# Designing a minibinder against prefoldin subunit alpha

The target is prefoldin subunit alpha from Methanocorpusculaceae.

Target sequence: MASNTDQASLEQEVRSLQAYANEYSQQFELLTQQLRFIESARGEALASTESLEAFSGLEGDVPTLLNLGGGISVHAIVTDTKKILVGIGAGITVEKPVEEAITFLHDRVTEMDASAKRLSESLGKLQEQMRAVEQRMQEIYSQTQHR

Starting binder sequence: SPSFADDPVYEMQKELVDDFEDELSKKYPDVDFDIELQDDGSVEFVFEDEEHSGTLKFKNYNELFLAIQANNLFPLDKEELIKVLLKIKEQLDQ

Co-folded model of the target and the binder:
Amino acid sequence: MASNTDQASLEQEVRSLQAYANEYSQQFELLTQQLRFIESARGEALASTESLEAFSGLEGDVPTLLNLGGGISVHAIVTDTKKILVGIGAGITVEKPVEEAITFLHDRVTEMDASAKRLSESLGKLQEQMRAVEQRMQEIYSQTQHR
Amino acid sequence: SPSFADDPVYEMQKELVDDFEDELSKKYPDVDFDIELQDDGSVEFVFEDEEHSGTLKFKNYNELFLAIQANNLFPLDKEELIKVLLKIKEQLDQ
């Protein structure tokens, strides 16, 4: 037989648990989107690396297809396989020798892997908190059902 | 109270920010970094070397992630890093 004070305390706890669940769910979505962003950027870096590695072994003008998007491509010629324009952030582009550009991309993949690992660990900790909230809410539900 | 952290989202973001600062400091020992998650969820990013300094203020952790962690900072040499940070500061100040 729960008192009015006990019932009010359980109701306040449920409101707190619902607020935690909402906050944790929003953070979980945010970190998941950040992880997807890193995974996509990593895939682009690996593809660029493969292209530059194949590229660096060629001499003279290199015919290629330039993809414009939307299923549209044009014929193009790469006239310089040795000097690469690299976006380094904040809209800044620098010219690097092709071997340095390849090293830059490998280093970027390494750092993206480290960041993805940290995000995955944080997601795991957050899932543990979300499970604890769900468990406590189920316990309260069981208490109120027996009365 | 129980198995629930008081603010696990804040603590998680603080850990991510602290790890990021540590990695930057290891990679660029000639640059002083002070990166702090504030109580209101904003991030203050301070950098200084022998010639340059700046303070970047981000509204929240996600804004820091998009501007800094998602951009190619770690492969950069020191000169490139400072150039990028100063440009980001300029963009934020607008």
């Amino acid at each position: 037989m729960a008192s009015n004070t006990d019932q009010a305390s359980l109701e306040q706890e449920v409101r707190s648990l619902q607020a935690y669940a909402n906050e944790y769910s929003q953070q979980f979505e945010l970190l998941t989107q950040q992880l997807r962003f890193i995974e996509s950027a990593r895939g682009e870096a690996l593809a660029s690396t493969e292209s530059l590695e194949a590229f660096s072994g060629l001499e003279g003008d290199v015919p290629t297809l330039l993809n414009l998007g939307g299923g549209i491509s044009v014929h193009a010629i790469v006239t310089d396989t040795k000097k690469i324009l690299v976006g380094i952030g904040a809209g800044i582009t620098v010219e690097k020798p092709v071997e340095e550009a390849i090293t830059f991309l490998h280093d970027r993949v390494t750092e993206m892997d480290a960041s993805a690992k940290r995000l995955s660990e944080s997601l795991g900790k957050l899932q543990e908190q979300m499970r604890a909230v769900e468990q406590r809410m189920q316990e309260i539900y069981s208490q109120t059902q027996h009365r | 109270s129980p198995s629930f952290a008081d603010d696990p989202v804040y603590e998680m973001q603080k850990e991510l920010v602290d790890d990021f600062e540590d990695e930057l400091s290891k990679k660029y020992p000639d640059v002083d970094f002070d990166i702090e998650l504030q109580d209101d969820g904003s991030v203050e990013f301070v950098f200084e070397d022998e010639e340059h300094s700046g303070t970047l203020k981000f509204k929240n952790y996600n804004e820091l992630f998009l501007a800094i962690q998602a951009n190619n900072l770690f492969p950069l040499d020191k000169e490139e890093l400072i150039k990028v940070l100063l440009k980001i500061k300029e963009q934020l100040d607008q």

All structures and changes in binding described here are computer predictions rather than laboratory measurements.

## The N-terminal loop and helix 2

The first variant, Phe4Ser in the binder's N-terminal loop, is predicted to leave binding about the same. The phenylalanine ring rests against target Leu17, Ala132 and Val133, whereas serine finds no lasting partner. This hydrophobic contact seems to contribute little, and the starting design remains the current lead.

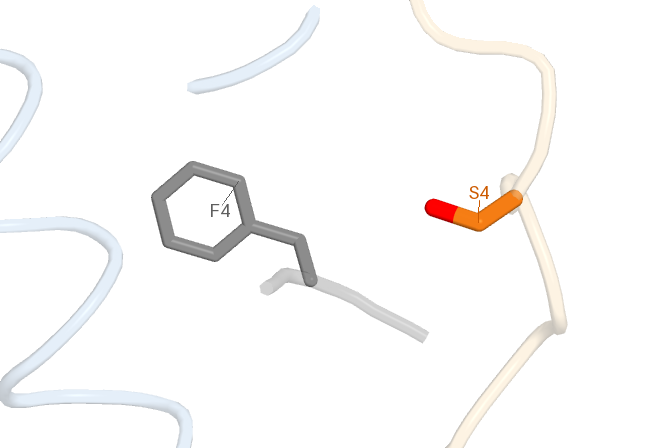
Phe4Ser, with the old binder overlaid on the new pose, the old side chain gray and the new one orange; target residues, blue in close-ups, are too distant to appear here. These views use one predicted model apiece and draw its polar contacts as dashes; the text counts only contacts that most of the models share.

Asn62Gln, in binder helix 2, also makes little difference to predicted binding. Asparagine touches target Leu30 and hydrogen-bonds to target Gln34. Glutamine, whose amide sits one carbon farther out, keeps only the Leu30 contact, suggesting that the hydrogen bond is dispensable.

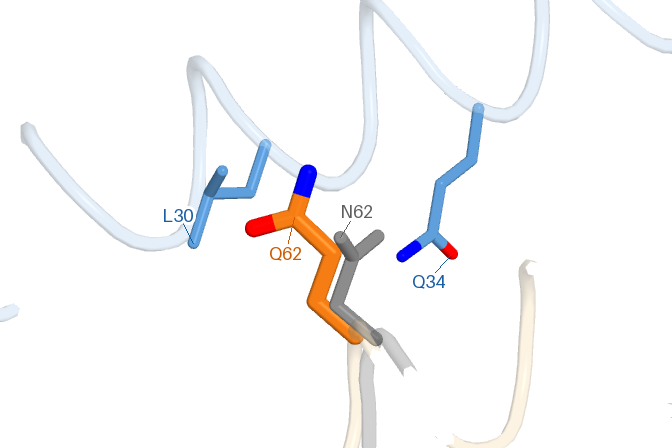
Binder Asn62Gln beside target Leu30 and Gln34.

With Asn62Gly, predicted binding again holds steady. Lacking a side chain, glycine gives up target Leu30 and only grazes Gln34. Elsewhere, a salt bridge between binder Glu23 and target Arg118 disappears, with no evident overall cost.

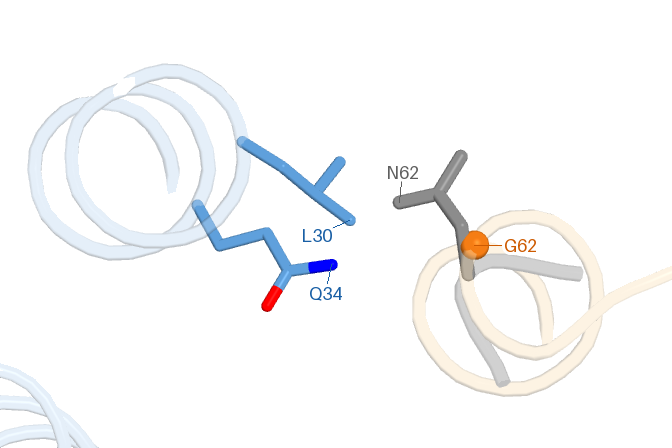
Binder Asn62Gly with target Leu30 and Gln34.

Asn62Val is a poorer predicted binder. Valine trades the hydrogen bond for packing against target Gln27, Leu30 and Leu31, and the binder shifts. Its Phe4 leaves the hydrophobic patch, its Pro2 and Asp7 meet target Tyr20, and Asp7 hydrogen-bonds to target Tyr24. Since glutamine and glycine lose the Gln34 bond harmlessly, the likelier problem is the fit of a branched side chain and the accompanying movement. The current lead keeps Asn62.

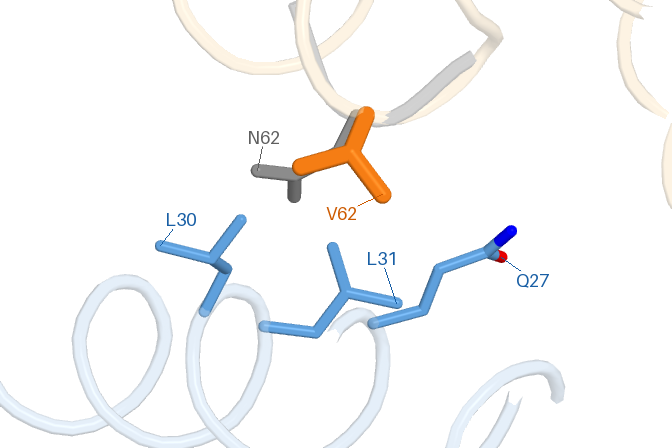
Binder Asn62Val near target Gln27, Leu30 and Leu31, with the old binder overlaid on the new pose.

## Helix 2 and its flanking segments

Leu76Gln, in the binder loop after helix 2, has no appreciable effect on predicted binding. Leucine lies against target Ile88 and Phe104. Glutamine keeps Phe104 and forms hydrogen bonds to target Lys96 and the backbone of Glu100, while some packing elsewhere lapses. The polar gains may simply offset the hydrophobic losses, and the change is not kept.

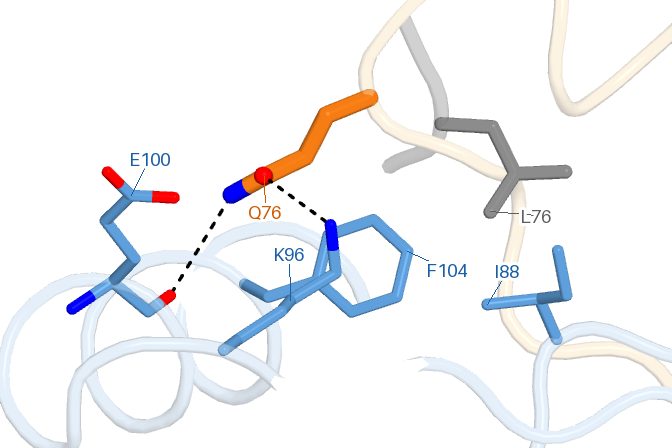
Binder Leu76Gln among target Ile88, Lys96, Glu100 and Phe104.

Lys57Thr, in binder strand 3, is predicted to bind about as well as the current lead. Neither side chain engages the target consistently, which fits a neutral result. Farther away, binder Asn72 gains a contact with target Met112, and binder Asn71 loses one with target Gly89.

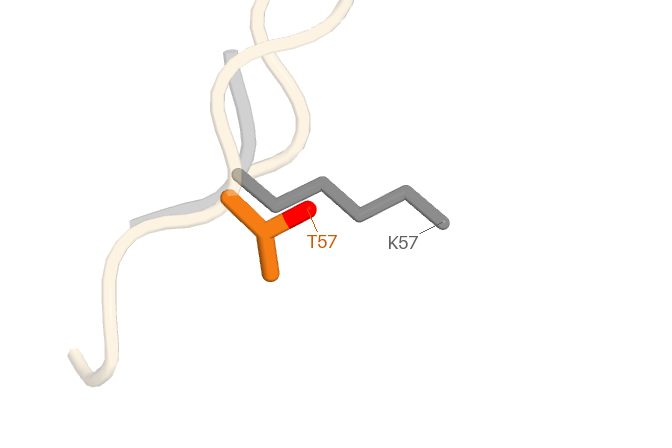
Binder Lys57Thr, with no target residue near enough to show.

Ala70Ile, in helix 2, leaves predicted binding essentially unchanged. Alanine's methyl group sits against target Phe37, yet the larger isoleucine only brushes that ring. Added hydrophobic bulk does not necessarily produce closer packing.

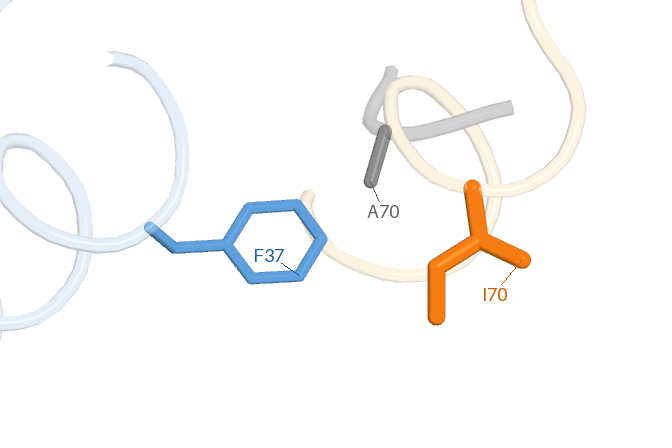
Binder Ala70Ile next to target Phe37.

Phe74Ile, in the following loop, is likewise neutral for predicted binding. Both side chains lean on target Glu111, so an aromatic ring appears unnecessary here. Among other adjustments, binder Tyr61 gains a hydrogen bond to target Gln34 and binder Met12 leaves target Ser122. The starting design is still the current lead.

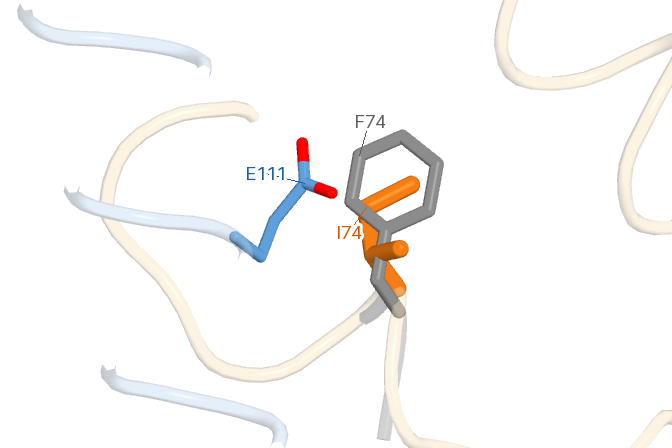
Binder Phe74Ile next to target Glu111.

## Helix 1 and the N-terminal loop

Glu23Arg, in binder helix 1, is predicted to boost binding. Glutamate forms a salt bridge with target Arg118, while arginine pairs with target Glu111, although it remains near the positive charge of Arg118. This part of the target offers a partner for either charge, and the result suggests that a long, basic side chain reaching Glu111 is the better match. Binder Tyr61 also gains its hydrogen bond to target Gln34, but that bond appears with Phe74Ile too, without a net benefit. This variant becomes the current lead.

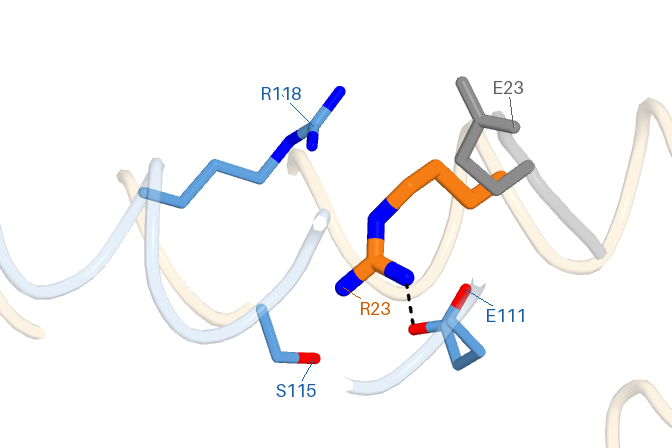
Binder Glu23Arg with target Glu111, Ser115 and Arg118.

Phe4Gln + Glu15Asp + Arg23Glu is predicted to diminish binding. Binder Gln4 loses the ring's contacts with target Leu17, Tyr20, Ala132 and Val133. In helix 1, the shorter Asp15 fails to keep the salt bridge to target Lys125. The restored binder Glu23 pairs with target Arg118 again but sits near the like charge of Glu111. Undoing the previous gain plausibly accounts for some of the decline, though the three effects cannot be separated here. None of these changes is kept.

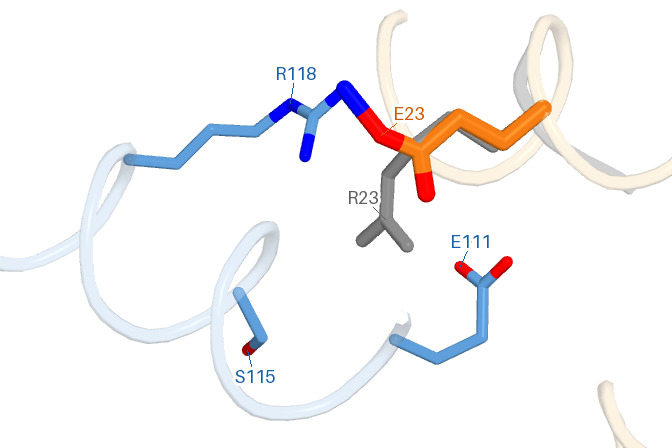
Binder Arg23Glu with target Glu111, Ser115 and Arg118.

Phe4Asp gives a better predicted binder. Aspartate abandons the same hydrophobic patch and makes no stable contact of its own. Elsewhere, binder Arg23 gains a hydrogen bond to target Ser115, binder Gln69 replaces Ala70 against target Phe37, and binder Asn71 returns to target Gly89. Local contacts do not explain the gain. Serine is neutral at this position in the starting design, so the negative charge or the Arg23 background may matter more than removal of the ring. The current lead now carries Phe4Asp + Glu23Arg.

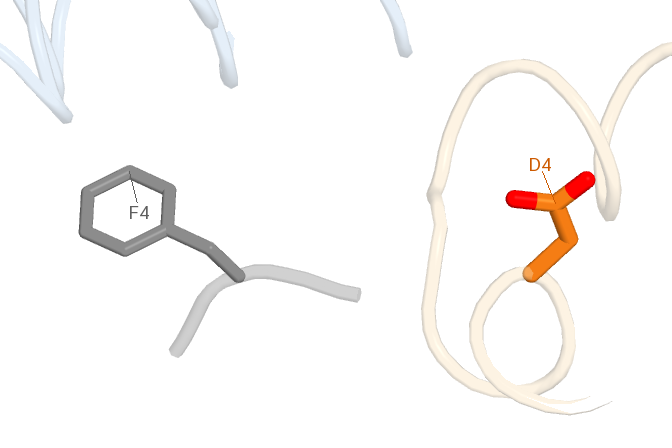
Binder Phe4Asp, with the old binder overlaid on the new pose and no target residue close enough to show.

## Contacts along the three helices

Asn71Ile, at the end of binder helix 2, is predicted to diminish binding. Asparagine lies against target Gly89 and hydrogen-bonds to the backbone of Ala90. Isoleucine has no polar side-chain group for that bond and instead meets target Glu111 and Met112. In helix 1, binder Leu16 and Asp19 also lose their packing against target Arg118. A small amide that can pair with the target backbone may help to seat the binder, and Asn71 stays.

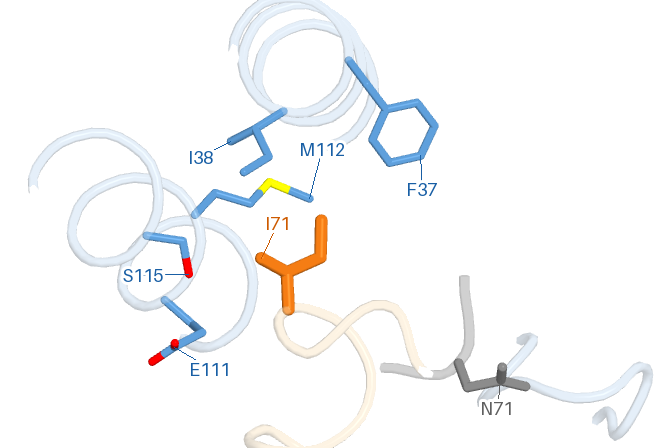
Binder Asn71Ile with target Phe37, Ile38, Glu111, Met112 and Ser115, the old binder overlaid on the new pose.

Leu16Tyr + Lys83Phe + Gln91Met is a far poorer predicted binder. In helix 1, leucine fits against target Arg118 and Leu119, whereas the bulkier tyrosine makes only glancing contact with Arg118. In helix 3, Phe83 touches target Ile92 just as lysine does, and Met91 replaces a hydrogen bond to the backbone of target Ala90 with simple packing. Binder Arg23 also loses its bond to target Ser115. Both the poorer fit and the missing polar bonds could contribute, but no single change can be blamed. The current lead is unchanged.

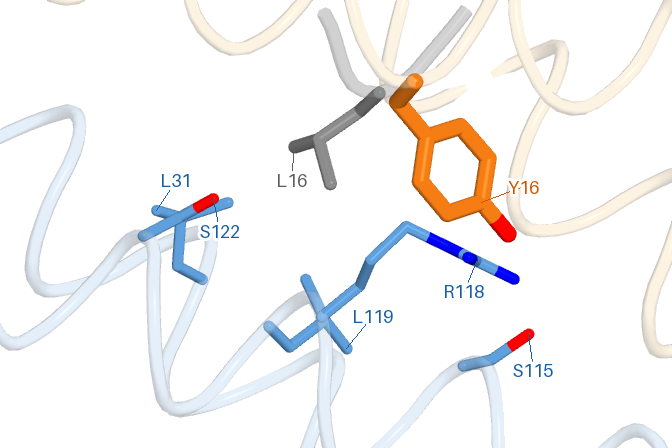
Binder Leu16Tyr among target Leu31, Ser115, Arg118, Leu119 and Ser122.

Arg23Lys + Asn62Phe + Leu76Glu is predicted to diminish binding sharply. Binder Arg23 bridges to target Glu111, touches Ala114 and hydrogen-bonds to Ser115. Lysine has the same charge but lacks the broad guanidinium group that can serve several partners, and it only skims Glu111 and Ala114. Binder Phe62 contacts target Leu30 and Gln34 without a hydrogen bond. Binder Glu76 brings a charge to a hydrophobic site, losing target Ile88 and scarcely reaching Lys96 and Phe104. Any of the three could be costly, and all are set aside.

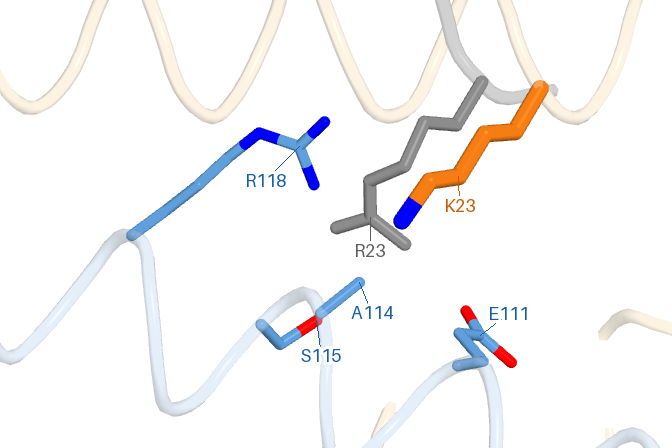
Binder Arg23Lys with target Glu111, Ala114, Ser115 and Arg118.

## The interface loops and the middle of helix 2

Asp7Ser + Phe74Leu + Pro75Val is predicted to boost binding. In the N-terminal loop, binder Asp7 lies near another acid, the target's Glu23, and serine replaces this likely repulsion with a hydrogen bond. In the loop after helix 2, Leu74 preserves the contact with target Glu111. Binder Pro75 touches only target Phe104 in the current lead, while valine also reaches Asp107, Arg108 and Glu111, whose side chains offer carbon surface as well as charge.

Elsewhere, binder Pro8 gains target Tyr20 and Glu23, and binder Leu16 loses target Arg118 and Leu119. Charge relief and broader loop packing are both reasonable explanations, but neither is tested alone. All three changes enter the current lead.

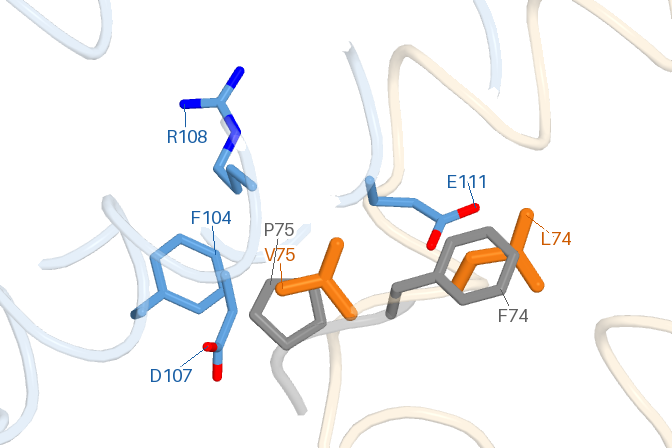
Binder Phe74Leu + Pro75Val with target Phe104, Asp107, Arg108 and Glu111.

Pro8Leu, in the N-terminal loop, leaves predicted binding about where it is. Proline nestles against target Tyr20, Glu23 and Tyr24, while leucine keeps Tyr24 and reaches Gln129. Binder Val9, Met12 and Leu16 each recover a contact as well. The exchange appears roughly even, and proline stays.

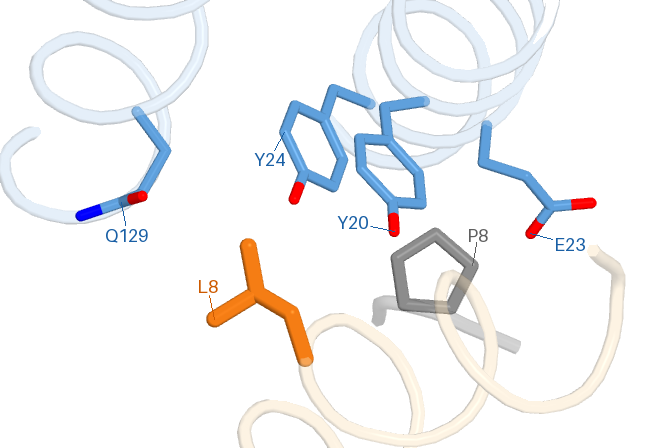
Binder Pro8Leu among target Tyr20, Glu23, Tyr24 and Gln129.

Leu66Tyr, in helix 2, is neither a better nor a poorer predicted binder. Tyrosine retains leucine's contact with target Phe37 and adds Gln34, but binder Gln69 loses its own contact with Phe37. The larger ring seems to redistribute the packing without improving it, so the change is not carried forward.

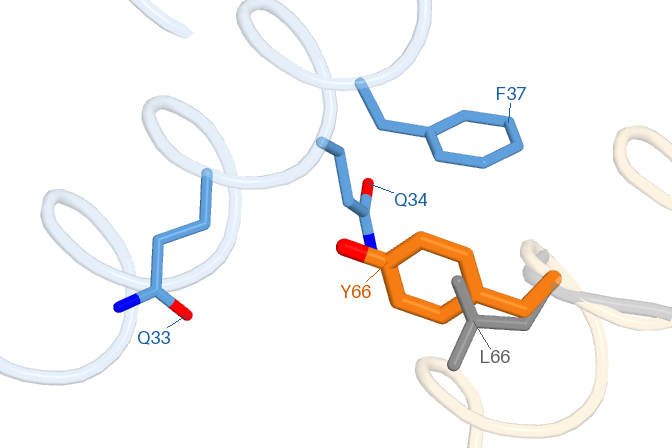
Binder Leu66Tyr beside target Gln33, Gln34 and Phe37.

## The whole interface

The best design of the series carries Phe4Asp + Asp7Ser + Glu23Arg + Phe74Leu + Pro75Val. It is a far better predicted binder than the starting design, and its interface is modelled with confidence.

Final binder sequence: SPSDADSPVYEMQKELVDDFEDRLSKKYPDVDFDIELQDDGSVEFVFEDEEHSGTLKFKNYNELFLAIQANNLLVLDKEELIKVLLKIKEQLDQ

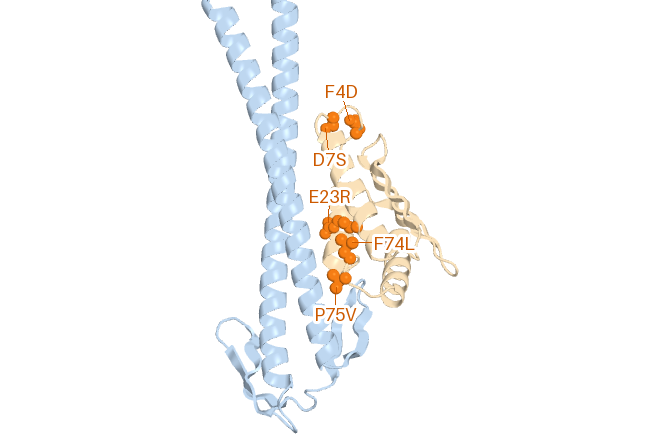
The final complex, with the target pale blue, the binder pale orange and the side chains that differ from the start shown as orange spheres.

Along binder helix 1, the predictions favor charges matched to the target's helical surface. The clearest case is arginine at position 23, which engages target Glu111 and Ser115. Binder Glu15 and Asp19 complement it with salt bridges to target Lys125 and Arg118, though neither is varied alone. In the N-terminal loop, aspartate is favored over phenylalanine at position 4, and a small, neutral hydrogen-bonding residue at position 7 appears to suit target Glu23.

On helix 2, binder Tyr61, Phe65, Leu66 and Gln69 cover the target surface around Leu30, Gln34, Phe37 and Ile38, and extra bulk at binder position 66 or 70 brings no predicted gain. The predictions prefer asparagine to isoleucine at position 71, where it bonds to the backbone of target Ala90. The next loop carries the aliphatic residues Leu74, Val75 and Leu76 against target Ile88, Phe104 and Glu111, although glutamine is tolerated at 76. Helix 3 completes the interface, with binder Glu80 pairing with target Lys96, and binder Val84, Lys87 and Gln91 lining target residues 88 to 92.

The predictions argue against valine at binder position 62, isoleucine at 71 and a return to glutamate at 23. They also strongly disfavor Leu16Tyr + Lys83Phe + Gln91Met and Arg23Lys + Asn62Phe + Leu76Glu as combinations. Overall, they favor well-placed charges, hydrogen bonds to the target backbone and modestly sized hydrophobic side chains over added aromatic bulk.